How does a binder grip a protein surface where oily side chains lie among charged groups and exposed backbone? Covering the oily parts is favorable, but any polar group buried along with them needs a partner to replace the water it loses. Here the problem is posed by thiamine-phosphate synthase from Eubacteriales, and the binder is a nanobody. All structures and effects on binding come from computer models, and none has been tested by experiment.

Target sequence: MNKKLYIVTNRKLVKNKNMIDILKGSILGGADAIILREKDLTYRQLVPIAEKIKKITDSNNIPLIINNNIETALKIDAKGFHTGYQDYMNSNLKLKCTVGVSVHNTLEAINAQKKGADYLLAGHIFKTDCKKGLKGRGISFLKEILNNVSIPVIAIGGITEANIDTVLETNVRGAAVMSLVMASDDPFTTTYNLKKHFKK

Starting nanobody: QVQLVESGGGLVQPGGSLRLSCAASRSLSLFSYMGWYRQAPGKERESVASHYSDGSTKYADSVKGRFTISRDNAKNTVYLQMNSLKPEDTAVYYCTTEDRWTGGISWGQGTQVTVSS

Computed backbone of the complex, before any changes:
Amino acid sequence: MNKKLYIVTNRKLVKNKNMIDILKGSILGGADAIILREKDLTYRQLVPIAEKIKKITDSNNIPLIINNNIETALKIDAKGFHTGYQDYMNSNLKLKCTVGVSVHNTLEAINAQKKGADYLLAGHIFKTDCKKGLKGRGISFLKEILNNVSIPVIAIGGITEANIDTVLETNVRGAAVMSLVMASDDPFTTTYNLKKHFKK
Amino acid sequence: QVQLVESGGGLVQPGGSLRLSCAASRSLSLFSYMGWYRQAPGKERESVASHYSDGSTKYADSVKGRFTISRDNAKNTVYLQMNSLKPEDTAVYYCTTEDRWTGGISWGQGTQVTVSS
């Protein structure tokens, strides 16, 4: 069974390249999905970016998932839509695409599944402070969620090449990364090296 | 979540035919495959036929040559044409899908097929 690597955007983390080139490199390196997450952009600002990315993701037969901006998701006929737990639970979404929900505890995971979520983004597995969450405290939390839901779970938060094996040893469907790829000088190699851990 | 609605089941005599339909609430392009499973009373659910996104199909040995799976992308529907039905084909037939990107598995509620004199 092939586990999936999701790339979450944040254009503000991009250093010496533009975000489109980062995403092209990451897709060539083996990214399986793109979540377009640019929280400060309006519909009119986001649509042109989404259209550019969609051309690339369509050409590579992977989904473009739009975070929160439902008007953009509808305009471009996105393959997926992603939102946070509170927004999801307070909404009456009637979308024809795949819907993902960010969750931070087991109760949220159960409730999001019950309301109809198609997959969950569970975080923060590792903290990004100076201690690095390499002890695996978030792994027990991740396992608790996995034991209480039947829909796919994607792990997110502080995941790196050094710790990703502990995540992939669980029953997760995959992992998501943001800054590791967005801030990379070589997104192809960064993504390729991560994907080597996603055997089978 | 994907909703799958099966129809076309019923009572038929041995040697007869039925056509099952499974309508999906989403475009079939979202799935890596759609397929049919069946479960007879007191038995495990078993694979019957699968239609993959690349157009290929697979069948259980017990139904080869008698059952044909097909799809209509415009209607988001998968069909199971069942010919030369036998009493051993009596079961609840379930439609199933796998989301291409998430790997999520969805099941229909099932439709009863009964083959008896």

Numbering runs sequentially along each chain, without an antibody numbering scheme. Every edit is to the nanobody, and each trial is compared with the baseline, the best design so far. The first baseline is the starting nanobody, which the model cannot place on the target with confidence.

What happens with R26M in CDR1 together with T102S and G104P in CDR3?

Result: The design is inferior by the score. The edits remove a charge, trim a side chain and stiffen a loop, but the binding position stays uncertain, so contacts cannot explain the drop. None is kept.

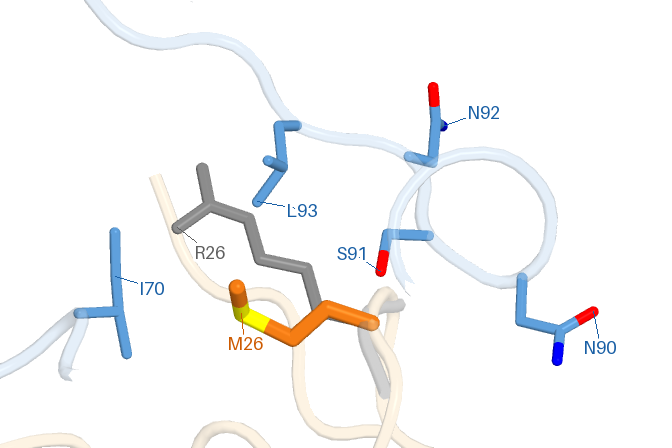
R26M near target N90, S91 and N92, with the old binder laid onto the new pose; in close-ups the old side chain is gray, the new one orange and the target blue. Here and below, any dashes link polar atoms that lie close in one sampled model; the text goes by what most predictions agree on, which may be fewer bonds.

What does G103W do in CDR3?

Result: It too scores as inferior. A large aromatic ring offers much more surface than glycine, yet the nanobody still finds no dependable place to sit. G103 stays.

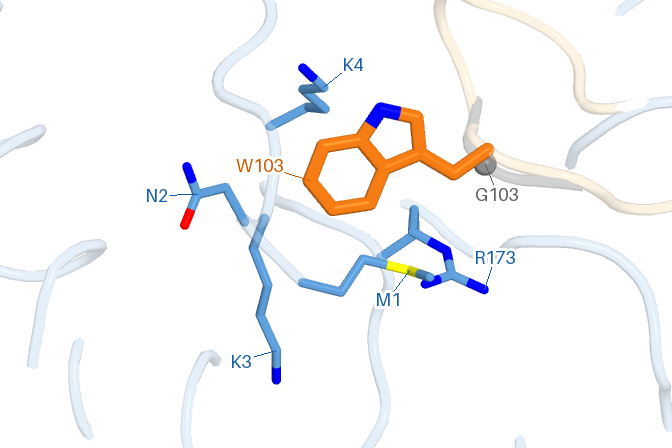
G103W with target M1, K4 and R173.

How does R26N in CDR1 fare alongside G103Q and G104L in CDR3?

Result: The score puts this set below the baseline. With no reliable pose before or after, the loss cannot be traced to the missing arginine or to either glycine. The starting design remains the baseline.

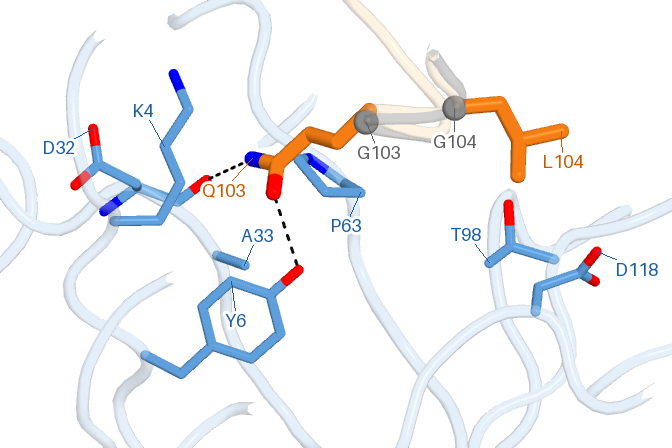
G103Q and G104L with target K4, Y6 and D118, the old binder laid onto the new pose.

What comes of T102P in CDR3?

Result: This design is superior by the score and becomes the baseline. A defined pose appears, with P102 resting against target T98, D118, Y119 and P152. Proline restricts its own backbone and presents a compact nonpolar ring, so it may both shape the loop and fit this patch.

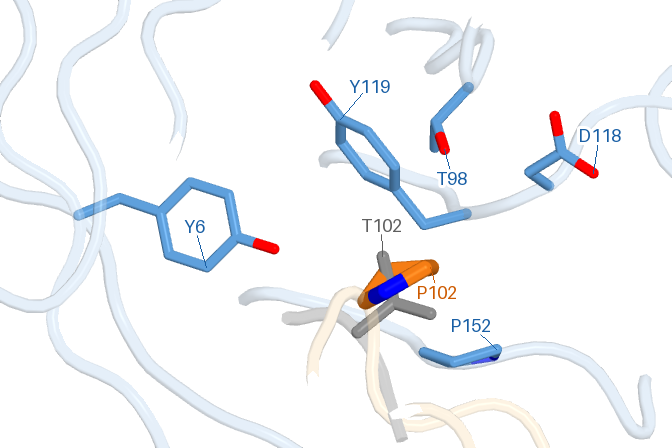
T102P with target T98, D118, Y119 and P152.

What follows from K58N in CDR2 with P102T and I105V in CDR3?

Result: The combination is inferior and is dropped. The pose becomes uncertain again. Binder K58 and I105 have no lasting target contact in the baseline, whereas P102 does, so the return to threonine is the likeliest cause, although this trial does not isolate it.

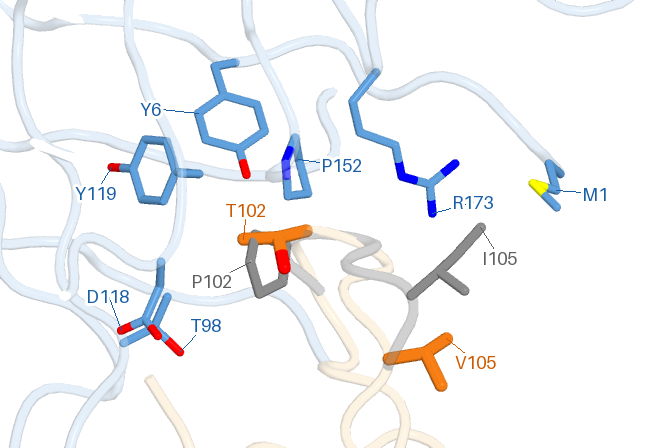
P102T and I105V with target T98, Y119 and P152.

What about S27Q and S32A in CDR1, combined with D99L in CDR3?

Result: The score rates the design superior, and all three edits carry forward. Q27 lies against target K96 and forms a backbone-to-backbone hydrogen bond with it, and L99 meets target D118; neither old residue had a steady contact. Position 32 stays out of contact. Removing an aspartate near D118 may relieve charge repulsion, but no edit can be credited alone.

Elsewhere, binder Q1 gains backbone hydrogen bonds with target G116 and A117, and binder R26 bonds to the backbone of target L95. In exchange, binder E98 loses target M1 and its salt bridge to R173, and binder W101 leaves target K79.

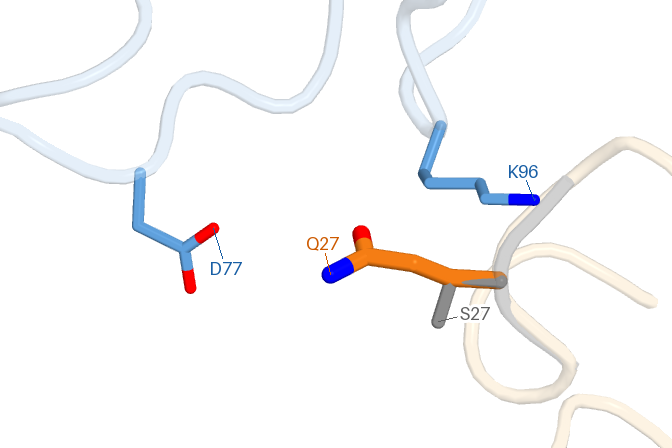
S27Q with target D77 and K96, the old binder laid onto the new pose.

Where do F31L in CDR1 and W101F and I105V in CDR3 lead?

Result: They give a superior design, the new baseline. W101 hydrogen-bonds to target Y6 and packs against Y6, P63, I65, G80, T98 and Y119. The smaller F101 gives up that bond and the contacts with G80 and Y119, keeps the rest, and adds a backbone hydrogen bond to T98. Phenylalanine plausibly suits this largely nonpolar patch, though the gain belongs to the whole set.

Positions 31 and 105 make no steady contact before or after. Binder Q1 rearranges to bond with the backbone of target Q113 and A117, and binder R26 loses its bond to target L95.

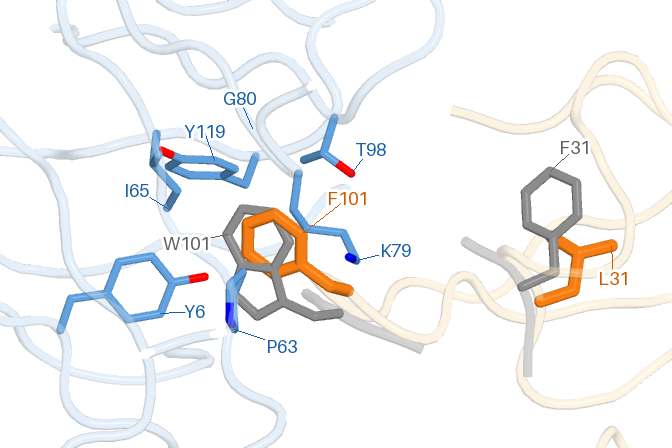
W101F and F31L with target Y6, P63, I65 and T98.

What is the effect of G104N in CDR3?

Result: The design is far inferior by the score and is set aside. G104 only grazes target P152, while N104 packs against it. Added contact is therefore no guarantee of improvement; the loop may need glycine's backbone freedom, or the polar amide may be poorly placed beside proline.

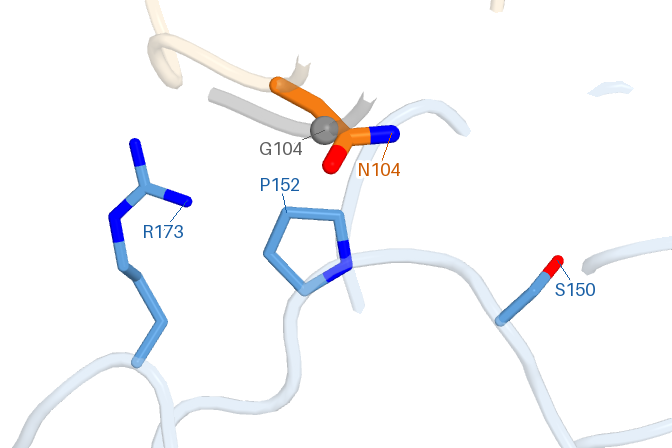
G104N with target S150, P152 and R173.

How does F101M compare in CDR3?

Result: It falls far below the baseline. F101 sits against target Y6, P63, I65 and T98, but with methionine the model no longer settles on a pose. Both residues are hydrophobic, which suggests that the patch favors a flat, rigid ring over a flexible chain. F101 stays.

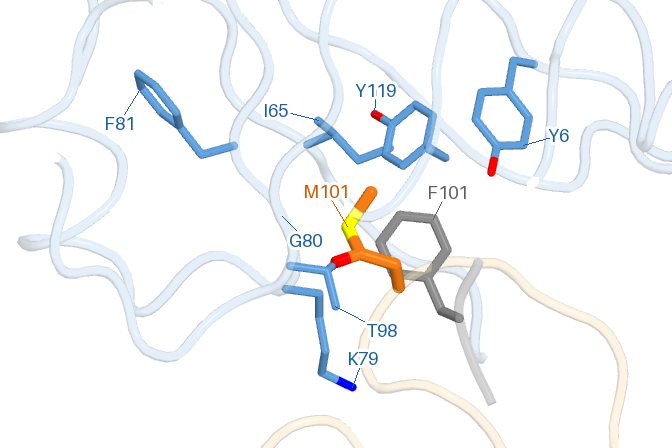
F101M with target Y6, I65 and T98.

What if R26Y in CDR1 accompanies F101L and G104A in CDR3?

Result: By the score, the set is far inferior and is not kept. No reliable pose remains. In the baseline, R26 hydrogen-bonds to the backbone of target K96 and C97 and forms a salt bridge with D118, which neutral tyrosine cannot do. The ring at 101 and the glycine beside target P152 go too, so the blame cannot be divided.

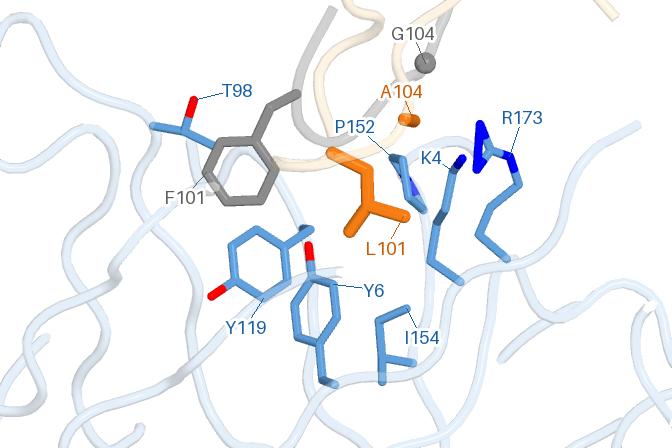
F101L and G104A with target Y6, T98 and P152.

What does R26K do on its own in CDR1?

Result: Lysine is far inferior, so arginine stays. K26 keeps the salt bridge to target D118 and the bond to the C97 backbone, but loses the bond to K96. Binder L30 gains contact with target K79 and C97, while binder P102 slips off target T98 and D118. Charge alone seems insufficient: arginine's broad guanidinium group can reach several acceptors at once.

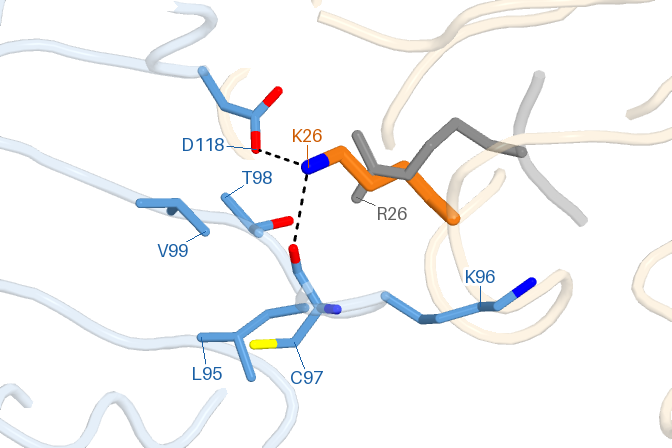
R26K with target K96, C97 and D118.

How do R26H in CDR1 and L99H and F101E in CDR3 fare together?

Result: This design also scores as far inferior and is discarded. The pose is unresolved. Histidine at 26 is shorter than arginine and mostly uncharged, and glutamate at 101 would bring a charge onto the patch around target I65. Either could be costly; L99 only brushes target D118, so less contact is at stake there.

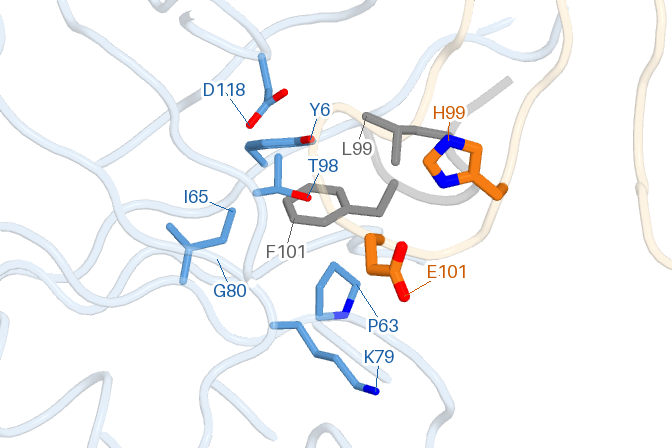
F101E and L99H with target Y6, I65 and D118.

What does L30M change in CDR1?

Result: The edit is superior by the score and joins the baseline. L30 hardly reaches target K96, whereas M30 packs against target C97. The longer, unbranched side chain probably reaches nonpolar surface that leucine misses, next to where binder R26 holds the same target loop.

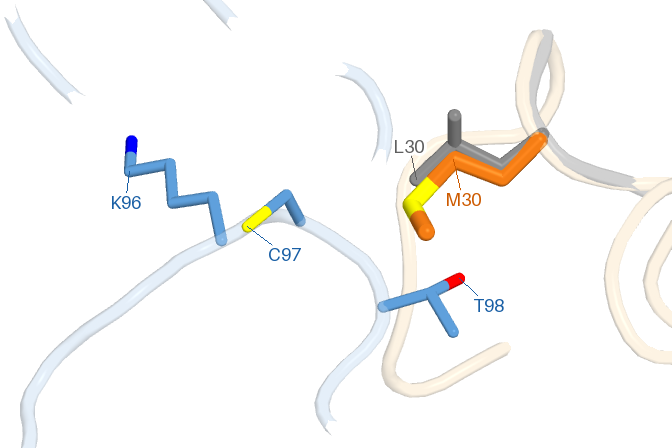
L30M with target K96, C97 and T98.

How does R26K behave with M30 in place?

Result: Once more it is far inferior, and R26 is retained. Lysine keeps its links to target C97 and D118 but merely packs against K96 without the hydrogen bond. Binder Q27 gains contact with target K96, and binder Q1 loses its packing on target G116. Losing the same bond in both backgrounds supports the inference that arginine's geometry matters.

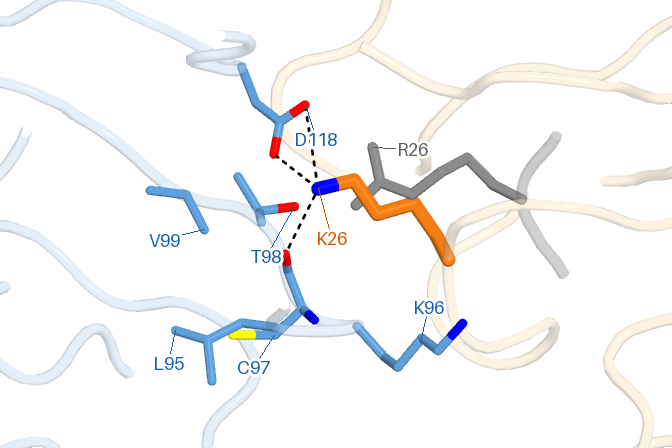
R26K with target K96, C97 and D118.

What happens with G103R in CDR3?

Result: The score marks it far inferior, and it is rejected. G103 makes only glancing contact with target P152 and R173, and with arginine the pose becomes uncertain. Repulsion from R173 is possible, but the earlier neutral replacements also scored lower, in designs without a defined pose, so bulk or lost flexibility may matter too.

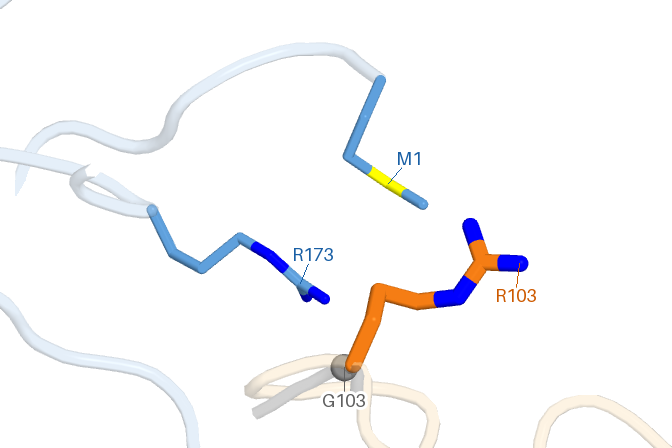
G103R with target M1 and R173.

What does P102L bring to CDR3?

Result: The design is far inferior to the baseline, which stands. P102 packs against target T98, D118, Y119 and P152, and its backbone hydrogen-bonds to R173. L102 instead lies against target Y6, I154 and R173. Binder E98 regains its salt bridge to R173, but binder F101 loses target Y6 and I65, and binder R26 loses its bond to target K96. Leucine appears to shift the loop and unseat the main anchors.

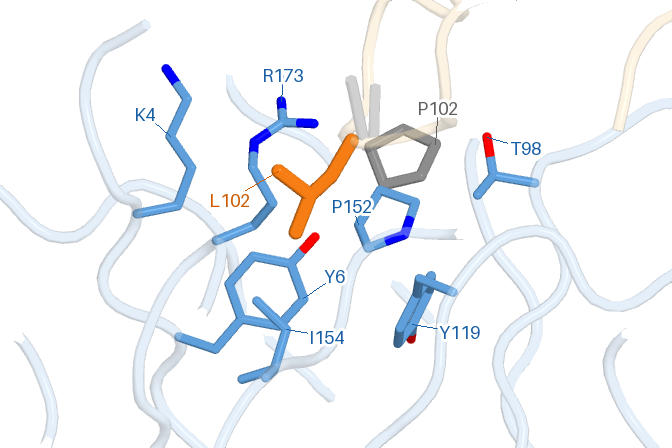
P102L with target Y6, Y119, I154 and R173.

Which design is best overall?

It is the one reached with L30M, carrying S27Q, L30M, F31L, S32A, D99L, W101F, T102P and I105V. It is far superior to the start by the score, although its predicted interface is only moderately confident.

Final nanobody: QVQLVESGGGLVQPGGSLRLSCAASRQLSMLAYMGWYRQAPGKERESVASHYSDGSTKYADSVKGRFTISRDNAKNTVYLQMNSLKPEDTAVYYCTTELRFPGGVSWGQGTQVTVSS

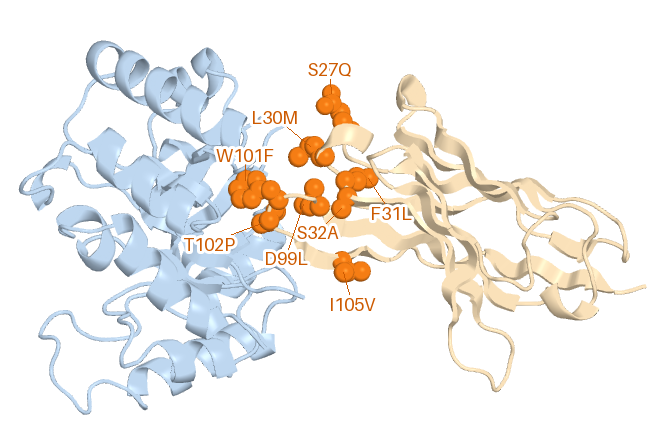
The whole final complex, with the target pale blue, the binder pale orange and side chains that differ from the start as orange spheres.

What does this target want from a binder?

The predictions favor an aromatic ring at binder position 101, with phenylalanine covering target Y6, P63, I65, K79 and T98. Next to it they favor proline at 102, against target T98, D118, Y119 and P152, followed by glycines at 103 and 104. In CDR1 they favor arginine at 26, bridging target D118 and the backbone of K96 and C97, and methionine at 30 against C97.

Binder Q1, in the framework, adds hydrogen bonds to target Q113, A117 and D118, and binder E98 touches target M1, though neither position was varied. The other retained edits came in groups, so their individual worth is unknown.

The predictions disfavor nonaromatic side chains at 101, replacing the proline at 102, adding bulk at 103 or 104, and exchanging R26 even for lysine. On this surface, shape and hydrogen-bond geometry appear to matter beyond simply matching charge or hydrophobicity.